Changing an antibody against a 10 kDa chaperonin

The target is the 10 kDa chaperonin from Hyphomicrobiales: MPSLAEVHQAQMRRAIEKTGEVLTLRRVVPNAPPIEKQVRGRVMGYAPDELAAGISIGERKVILPADEVEASGFPTPLRKGTDRIVVRGTHLTIVEVDDSTRRIGGELVAYEIRASGA

The starting antibody Fv, with heavy chain (HC) and light chain (LC) each numbered sequentially, is: VH: QVQLVQSGGEVKKPGASVKVSCKASGYTFTSDRISWVRQAPGQGLEWMGWIDPKFGMTNYEQKFQGRVTMTTDTSTGTAYMELRSLTSDDTAVYYCARDRYNRDTYSYYRGMDVWGQGTTVTVSS VL: DIQLTQSPDSLAVSLGERATINCKSSQSVYAKRYKRNLLAWYQQKPGQPPKLLIYWASTRASGVPDRFSGSGSGTDFTLTISSLQAEDVAVYYCQQYRRVPYTFGGGTKVDIK

This is the structural model for those sequences.
């Protein structure tokens, strides 16, 4: 029997198939080439009530399925301020990472990331 | 019948590039990834990377990053692997393989279940 | 990166006898999310591409004879051929697909004694 987390991951994967896009996770490594891994994720703007709570209109909400990040080999935890998400050639700086809330049965199912353009 | 048929063997000089094709048939081409694996003479298997044909998403082994480009043509069901700046160390048989990813909603990642026949690339002066 | 160490490098086994091949990974290949060890076994006969035998450490691929079985978890894995047949002369590779880059063991050559 599939677990609740497995069912949710399958639903997330189906949603990514319909509305997701290829993103690059990028981490600068001193004196070495940067770590870059492609993952699928969803990129969207913030709702009006979220903007009213102090999020800038140019910031983006990025939803990354936990299994995509894990399988990519990109290092975790994601580092705010220094890690980047590249979307259609534009480098967005990770400003906040929620790697705690989107859980089912204690299993992380997705990261929710606030990212800011340069 | 699921089948991967690769282009014929090639002889290249150091510094050249090679582009190997892999034509898929018998399944929905965009439903699974294509991995590329090479095998130098008398040696083991070395994974080079994969491409997801639905999204054009790739992940390469770091030693090939910058030298390899994997692409697909979804209209023909064909995957391509181009390796540039060849050296004698690149002499190998190059395989494509169907990398089972999206076949099952609960348990994907079922390994490389169908392999092409291999393409021998020889790099010599 | 996850390194895989196979042992032995080669073995010779009499027809009808048991062959045992070990694979040890430098890190766990267990995926908690899927409750699976993302470890596969491949058979490669001379002059042929590899053929998938086992995935998820212990699940036989379609069309693979019952004499092939996989076991183990975490970092220690075993491929067993319960009764070696002549057509089983090959090199056997373990492979992890838990994390990119995917990696193979060095291979184990199985011959008839």
């Amino acid at each position: 029997m599939p677990s609740l987390a497995e069912v949710h991951q399958a639903q997330m994967r189906r949603a990514i198939e319909k509305t997701g896009e290829v993103l690059t996770l990028r981490r600068v490594v001193p004196n070495a080439p940067p770590i870059e891994k492609q993952v699928r994720g969803r990129v969207m703007g913030y709702a009006p009530d979220e903007l009213a709570a102090g999020i800038s209109i140019g910031e983006r909400k990025v939803i990354l399925p936990a299994d995509e990040v894990e399988a990519s080999g990109f290092p975790t935890p994601l580092r705010k301020g220094t890690d980047r998400i590249v979307v259609r050639g534009t480098h967005l700086t990770i400003v906040e990472v929620d790697d705690s809330t989107r859980r089912i049965g204690g299993e992380l199912v997705a990261y929710e990331i606030r990212a800011s353009g340069a | 019948q699921v089948q991967l048929v690769q282009s014929g063997g090639e002889v290249k000089k150091p510094g050249a590039s090679v582009k190997v094709s892999c034509k898929a048939s018998g399944y929905t081409f965009t439903s699974d990834r294509i991995s590329w694996v090479r095998q130098a003479p008398g040696q083991g298997l070395e994974w080079m990377g994969w491409i997801d044909p639905k999204f054009g998403m790739t992940n390469y082994e770091q030693k090939f990053q910058g030298r390899v480009t994997m692409t697909t043509d979804t209209s023909t069901g064909t995957a391509y692997m181009e390796l540039r700046s060849l050296t004698s160390d690149d002499t190998a048989v190059y395989y494509c393989a169907r990398d089972r990813y999206n076949r099952d909603t609960y348990s994907y990642y079922r390994g490389m279940d169908v392999w092409g026949q291999g393409t021998t690339v020889t790099v010599s002066s | 990166d996850i390194q895989l160490t196979q042992s032995p490098d080669s073995l010779a086994v009499s027809l009808g006898e048991r062959a045992t091949i070990n694979c040890k990974s430098s890190q766990s290949v267990y995926a908690k999310r899927y409750k699976r060890n993302l470890l596969a076994w491949y058979q490669q006969k001379p002059g042929q591409p590899p053929k998938l035998l086992i995935y998820w450490a212990s699940t036989r691929a379609s069309g693979v004879p019952d004499r092939f079985s996989g076991s183990g978890s975490g970092t220690d894995f075993t491929l067993t051929i319960s009764s070696l047949q002549a057509e089983d002369v090959a090199v056997y590779y373990c492979q992890q697909y838990r994390r990119v880059p995917y990696t193979f063991g060095g291979g184990t050559k199985v011959d008839i004694k």

Every structure and binding effect here is a computer prediction, not a measurement.

What does LC K32Q do to a lysine that rests against the target's E107? The design ranks level with the start, which remains the running best. The glutamine keeps the contact and adds a hydrogen bond to E107, so a neutral polar side chain seems to serve as well as a positive one.

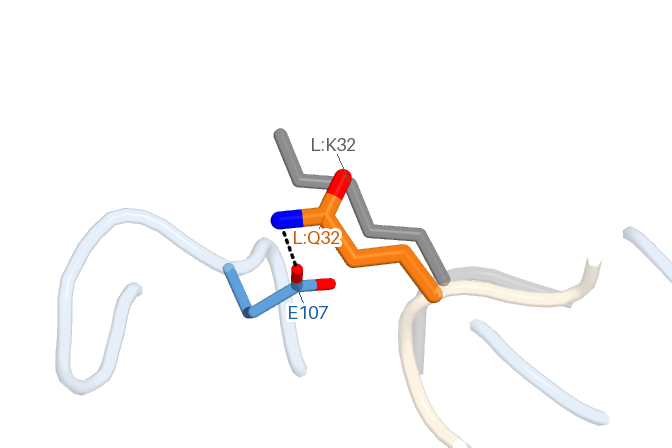
LC K32Q beside target E107, with the old side chain in gray, the new one in orange and target residues in blue. Throughout, dashed lines are the polar contacts of just the one model drawn; only those that persist from model to model count as bonds in the text.

How does HC Y108W fare, replacing a tyrosine that hydrogen-bonds to the target's D67? Predicted binding holds steady, and the tyrosine stays. Tryptophan gives up that bond and lies against target A10 and R13, while HC Y101 loses its bond to target E68. The added packing may simply offset the lost polar contacts.

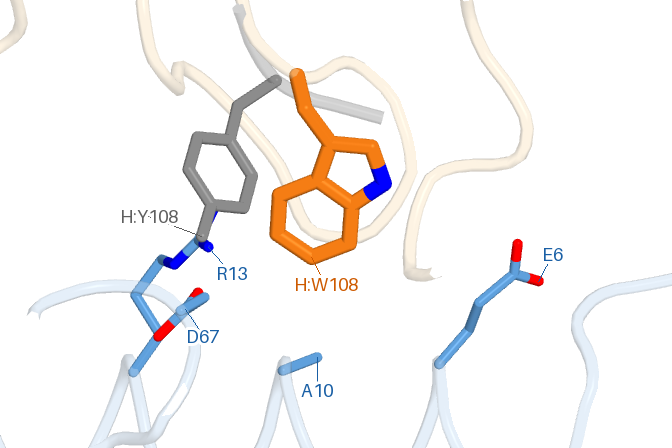
HC Y108W with target E6, A10, R13 and D67.

What happens when HC K54A/Y106L and LC R99N come together? On the target, K54 forms a salt bridge with E17, Y106 leans on P2 and V7, and R99 bonds to the backbone of E70. The result is a poorer predicted binder and is dropped. It cannot be placed reliably on the target, so its contacts are unknown. Disturbing three sites at once may be too much, but no single change can be blamed.

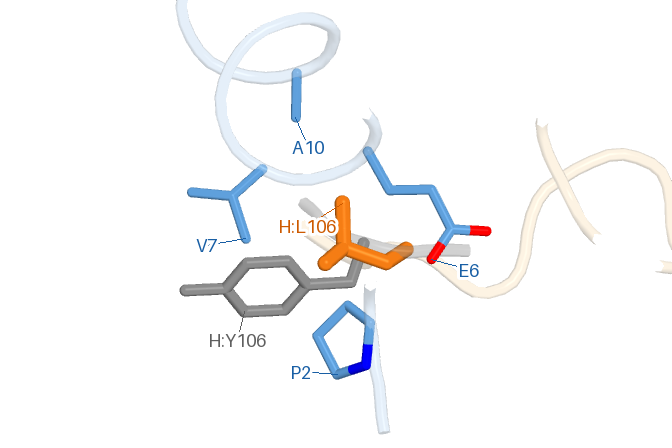
HC Y106L with target P2, E6, V7 and A10.

And what about HC K54R/T58A/D104W? K54 pairs with target E17, T58 bonds to target Q38 through both backbone and side chain, and D104 only grazes target R13. This round ties with the running best and is set aside. Arginine preserves the salt bridge, alanine keeps the backbone bond, and tryptophan makes a backbone hydrogen bond with target R14. Elsewhere, HC Y60 gains a bond to target K37, but HC Y101, LC R99 and LC V100 each lose one. Gains and losses plausibly cancel.

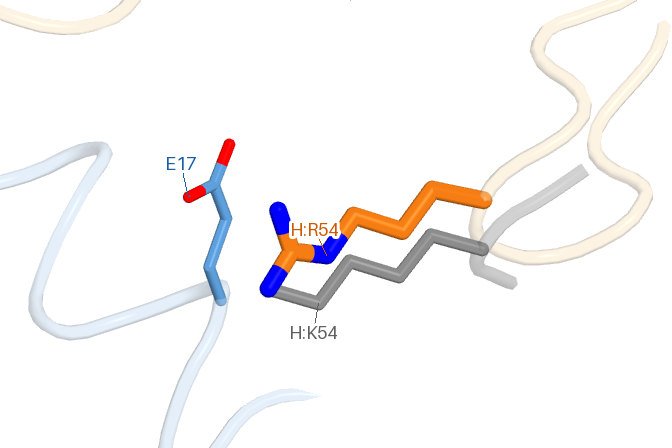
HC K54R beside target E17.

Where does HC T58S/D104E/T105H lead? It alters the same T58 and D104, plus a threonine that sits against target A10. The trio is predicted to improve binding and becomes the running best. Serine retains just the backbone bond to Q38, and neither E104 nor H105 holds a lasting contact. HC Y106 gains packing against target E6 and A10, while HC Y101 loses its bond to target E68. The CDR-H3 loop may sit more comfortably, though the credit cannot be divided among the changes.

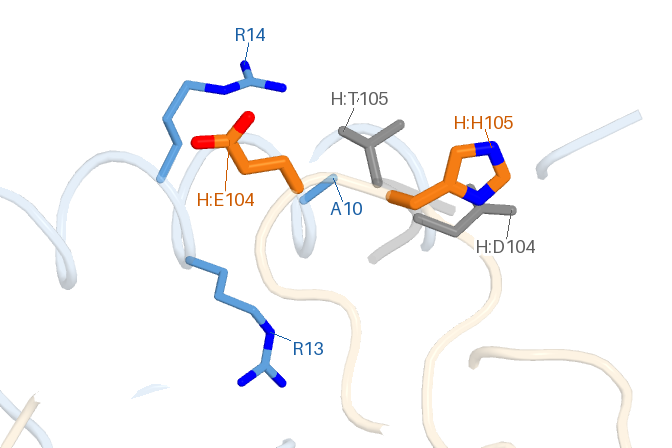
HC T105H and D104E with target A10, R13 and R14.

What comes of HC F55A, which removes a CDR-H2 ring lying across target E17, V22 and R40? The design ranks neither higher nor lower, so F55 is kept. Alanine still touches R40 and bonds to it through the backbone. The salt bridge from HC K54 to E17 disappears, but so does a close approach between HC R33 and R40, two positive charges. Relief of that repulsion may make up for the losses.

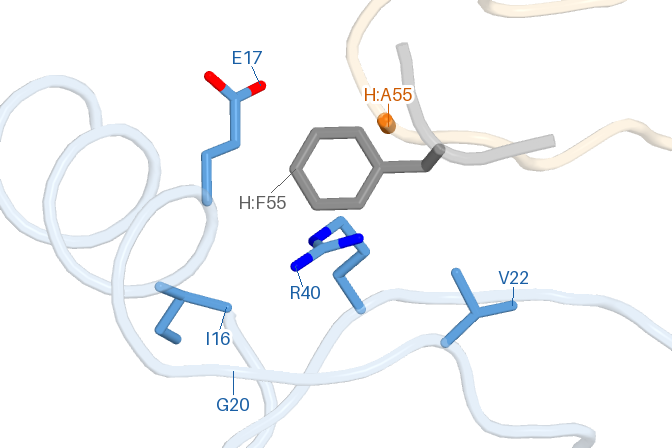
HC F55A with target I16, E17, G20, V22 and R40.

How does a small polar residue, HC F55S, compare with the same ring? It is an equally good predicted binder and is not adopted. Serine touches only R40, which is no longer close to HC R33 and loses its bond from HC Y101. The ring's broad contact appears dispensable.

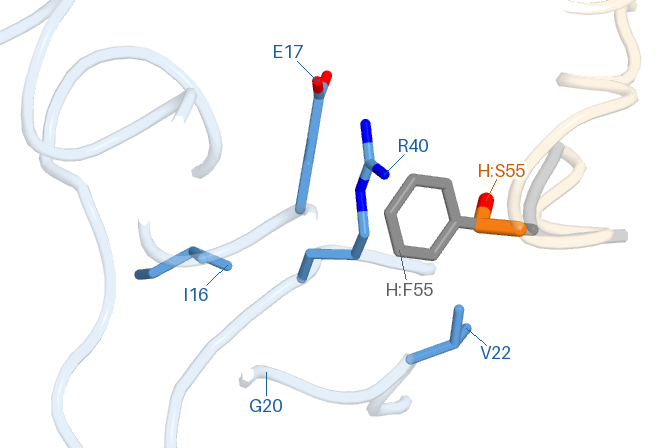
HC F55S with target I16, E17, G20, V22 and R40.

What is the effect of HC Y109E, at a CDR-H3 tyrosine that just brushes target R13 and A71? The design ranks higher and takes over as the running best. Glutamate makes no persistent contact with the target, so the contacts do not explain the gain. It might influence the loop's shape or temper the positive charge of this arginine-rich binder.

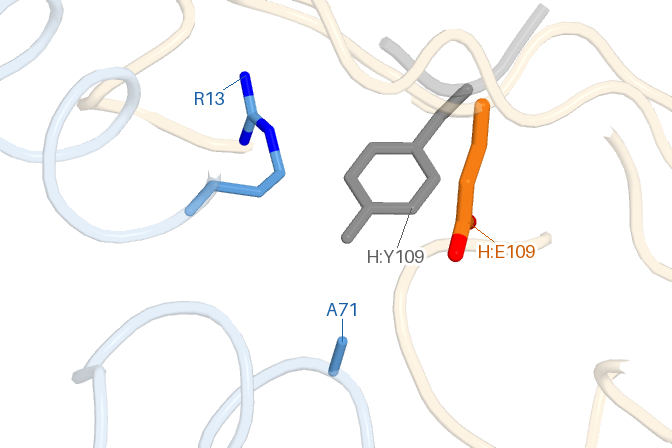
HC Y109E with target R13 and A71.

What does HC F55D do, putting an acid where the ring meets target E17, V22 and R40? Predicted binding is essentially unchanged, and phenylalanine stays. Aspartate touches V22 and forms a salt bridge with R40, while HC Y106 shifts from target P2 toward R13 and D67. Pairing with the arginine seems to be worth about as much as covering it with a ring.

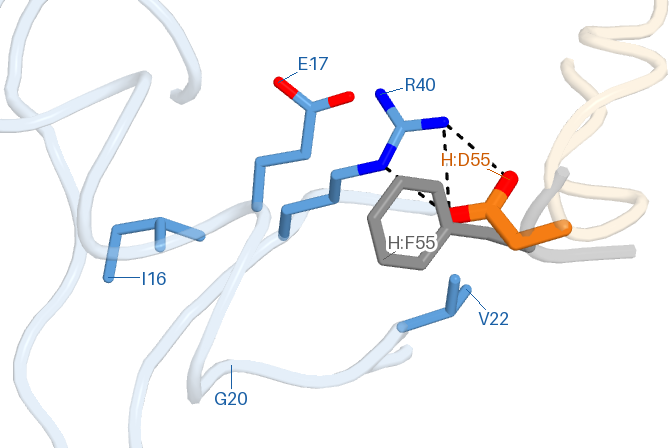
HC F55D with target I16, E17, G20, V22 and R40.

How does HC S58D play out, given the serine's backbone bond to target Q38? It is predicted to impair binding severely and is discarded. The backbone bond survives, and although HC N59 stops packing against Q38, a few contacts appear elsewhere. These shifts hardly explain so large a drop. Since designs with threonine, alanine or serine here all hold up, the likely trouble is a negative charge beside this target strand.

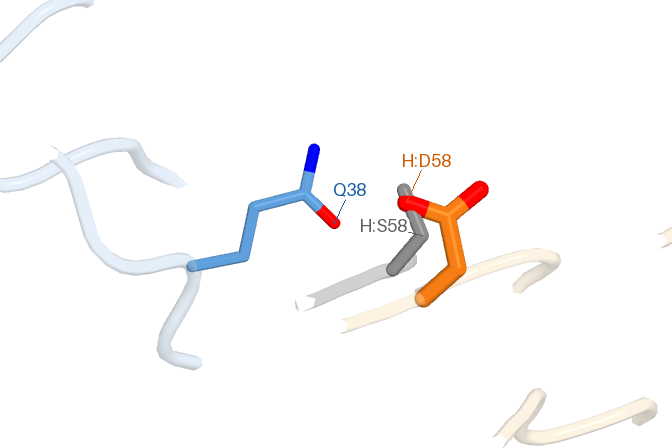
HC S58D beside target Q38.

What follows from LC K35S, at a CDR-L1 lysine that only skims target M1 and E6? The ranking is much the same, and the lysine remains. Serine finds no stable partner, suggesting that this position contributes little to the interface.

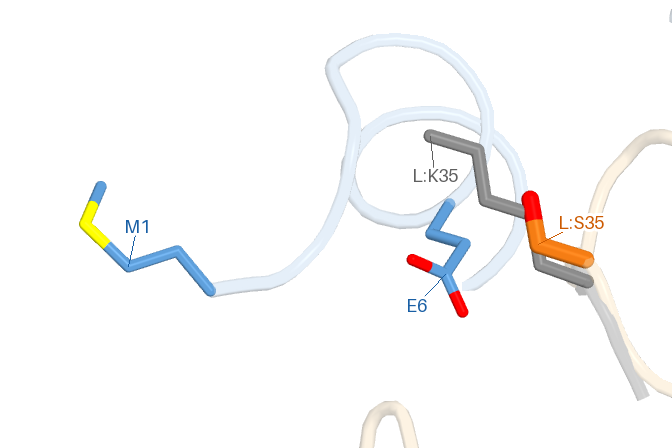
LC K35S with target M1 and E6.

What about HC Y108H, now that this tyrosine makes only faint contact with target R13, D67 and A71? The variant is a comparable predicted binder and is left behind. Histidine has no regular contact. HC N59 and Y60 engage target K37, while HC F55 lets go of target E17 and V22. With three different rings performing alike, position 108 looks undemanding.

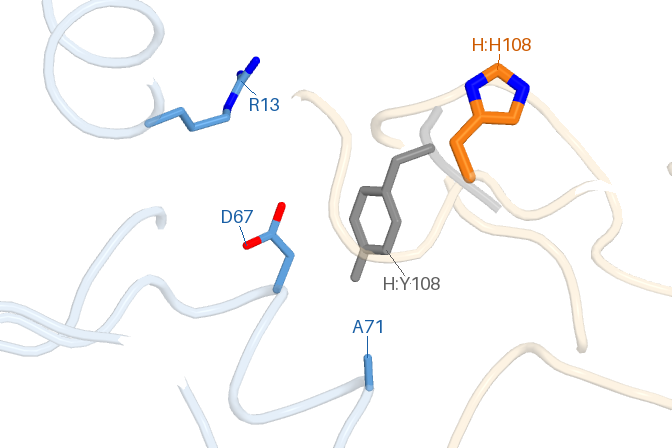
HC Y108H with target R13, D67 and A71.

How does HC Y101Q turn out, replacing a tyrosine that hydrogen-bonds to target R40? It draws level with the running best, which stands. Glutamine makes no sustained contact, HC H105 settles against target A10, and HC Y106 leaves target P2. The bond to R40 apparently matters little, consistent with its loss in the F55A and F55S rounds.

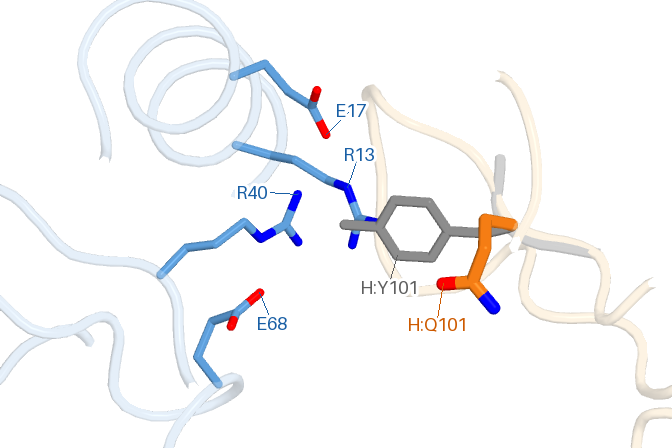
HC Y101Q with target R13, E17, R40 and E68.

What does LC R99Q do on its own, at the CDR-L3 arginine bonded to the backbone of target E70? This design is a better predicted binder and becomes the running best. Glutamine trades that bond for packing against target A71 and G73. A shorter, neutral side chain may fit this end of the helix more snugly. The earlier asparagine came with two other changes, so it offers no clean comparison.

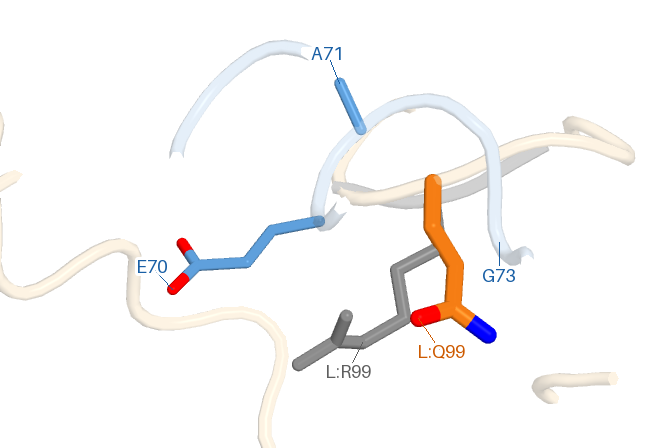
LC R99Q with target E70, A71 and G73.

The overall best carries HC T58S/D104E/T105H/Y109E and LC R99Q, and is a far better predicted binder than the start: VH: QVQLVQSGGEVKKPGASVKVSCKASGYTFTSDRISWVRQAPGQGLEWMGWIDPKFGMSNYEQKFQGRVTMTTDTSTGTAYMELRSLTSDDTAVYYCARDRYNREHYSYERGMDVWGQGTTVTVSS VL: DIQLTQSPDSLAVSLGERATINCKSSQSVYAKRYKRNLLAWYQQKPGQPPKLLIYWASTRASGVPDRFSGSGSGTDFTLTISSLQAEDVAVYYCQQYRQVPYTFGGGTKVDIK

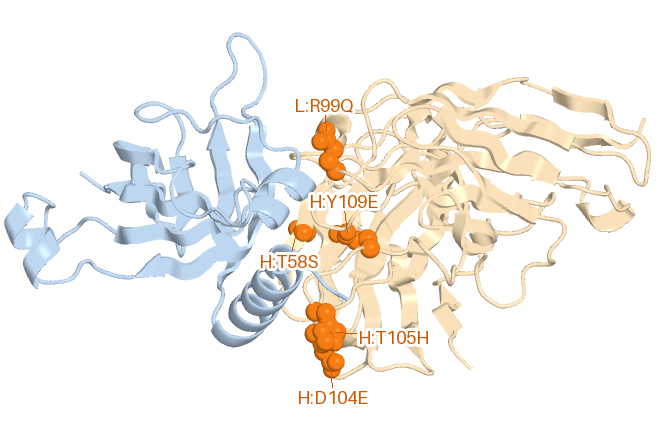
The whole final complex, with the target in pale blue, the binder in pale orange and the changed side chains as orange spheres.

So what does this target want? The predictions favor positive side chains facing its acids: HC K54 and R103 at E17, LC K32 and R33 at E107, and LC R33 and R98 at E70. Tyrosines at HC 106 and LC 34 bond to D67, with Y106 also covering Q9, A10 and R13. HC M57 lies along the target's Q38 to R40 strand, HC S58 and N59 bond to Q38, and LC V100 pairs backbones with A71. Most of these were never changed alone, so their importance is inferred from the modelled structure.

The changes themselves favor a small neutral residue at HC 58, glutamate at HC 109 and glutamine at LC 99, with HC E104 and H105 supported only alongside S58. HC 55, 101 and 108 and LC 32 and 35 tolerate the substitutions tried. The predictions argue against aspartate at HC 58 and against combining HC K54A/Y106L with LC R99N, and they do not reward an extra hydrogen bond or salt bridge for its own sake.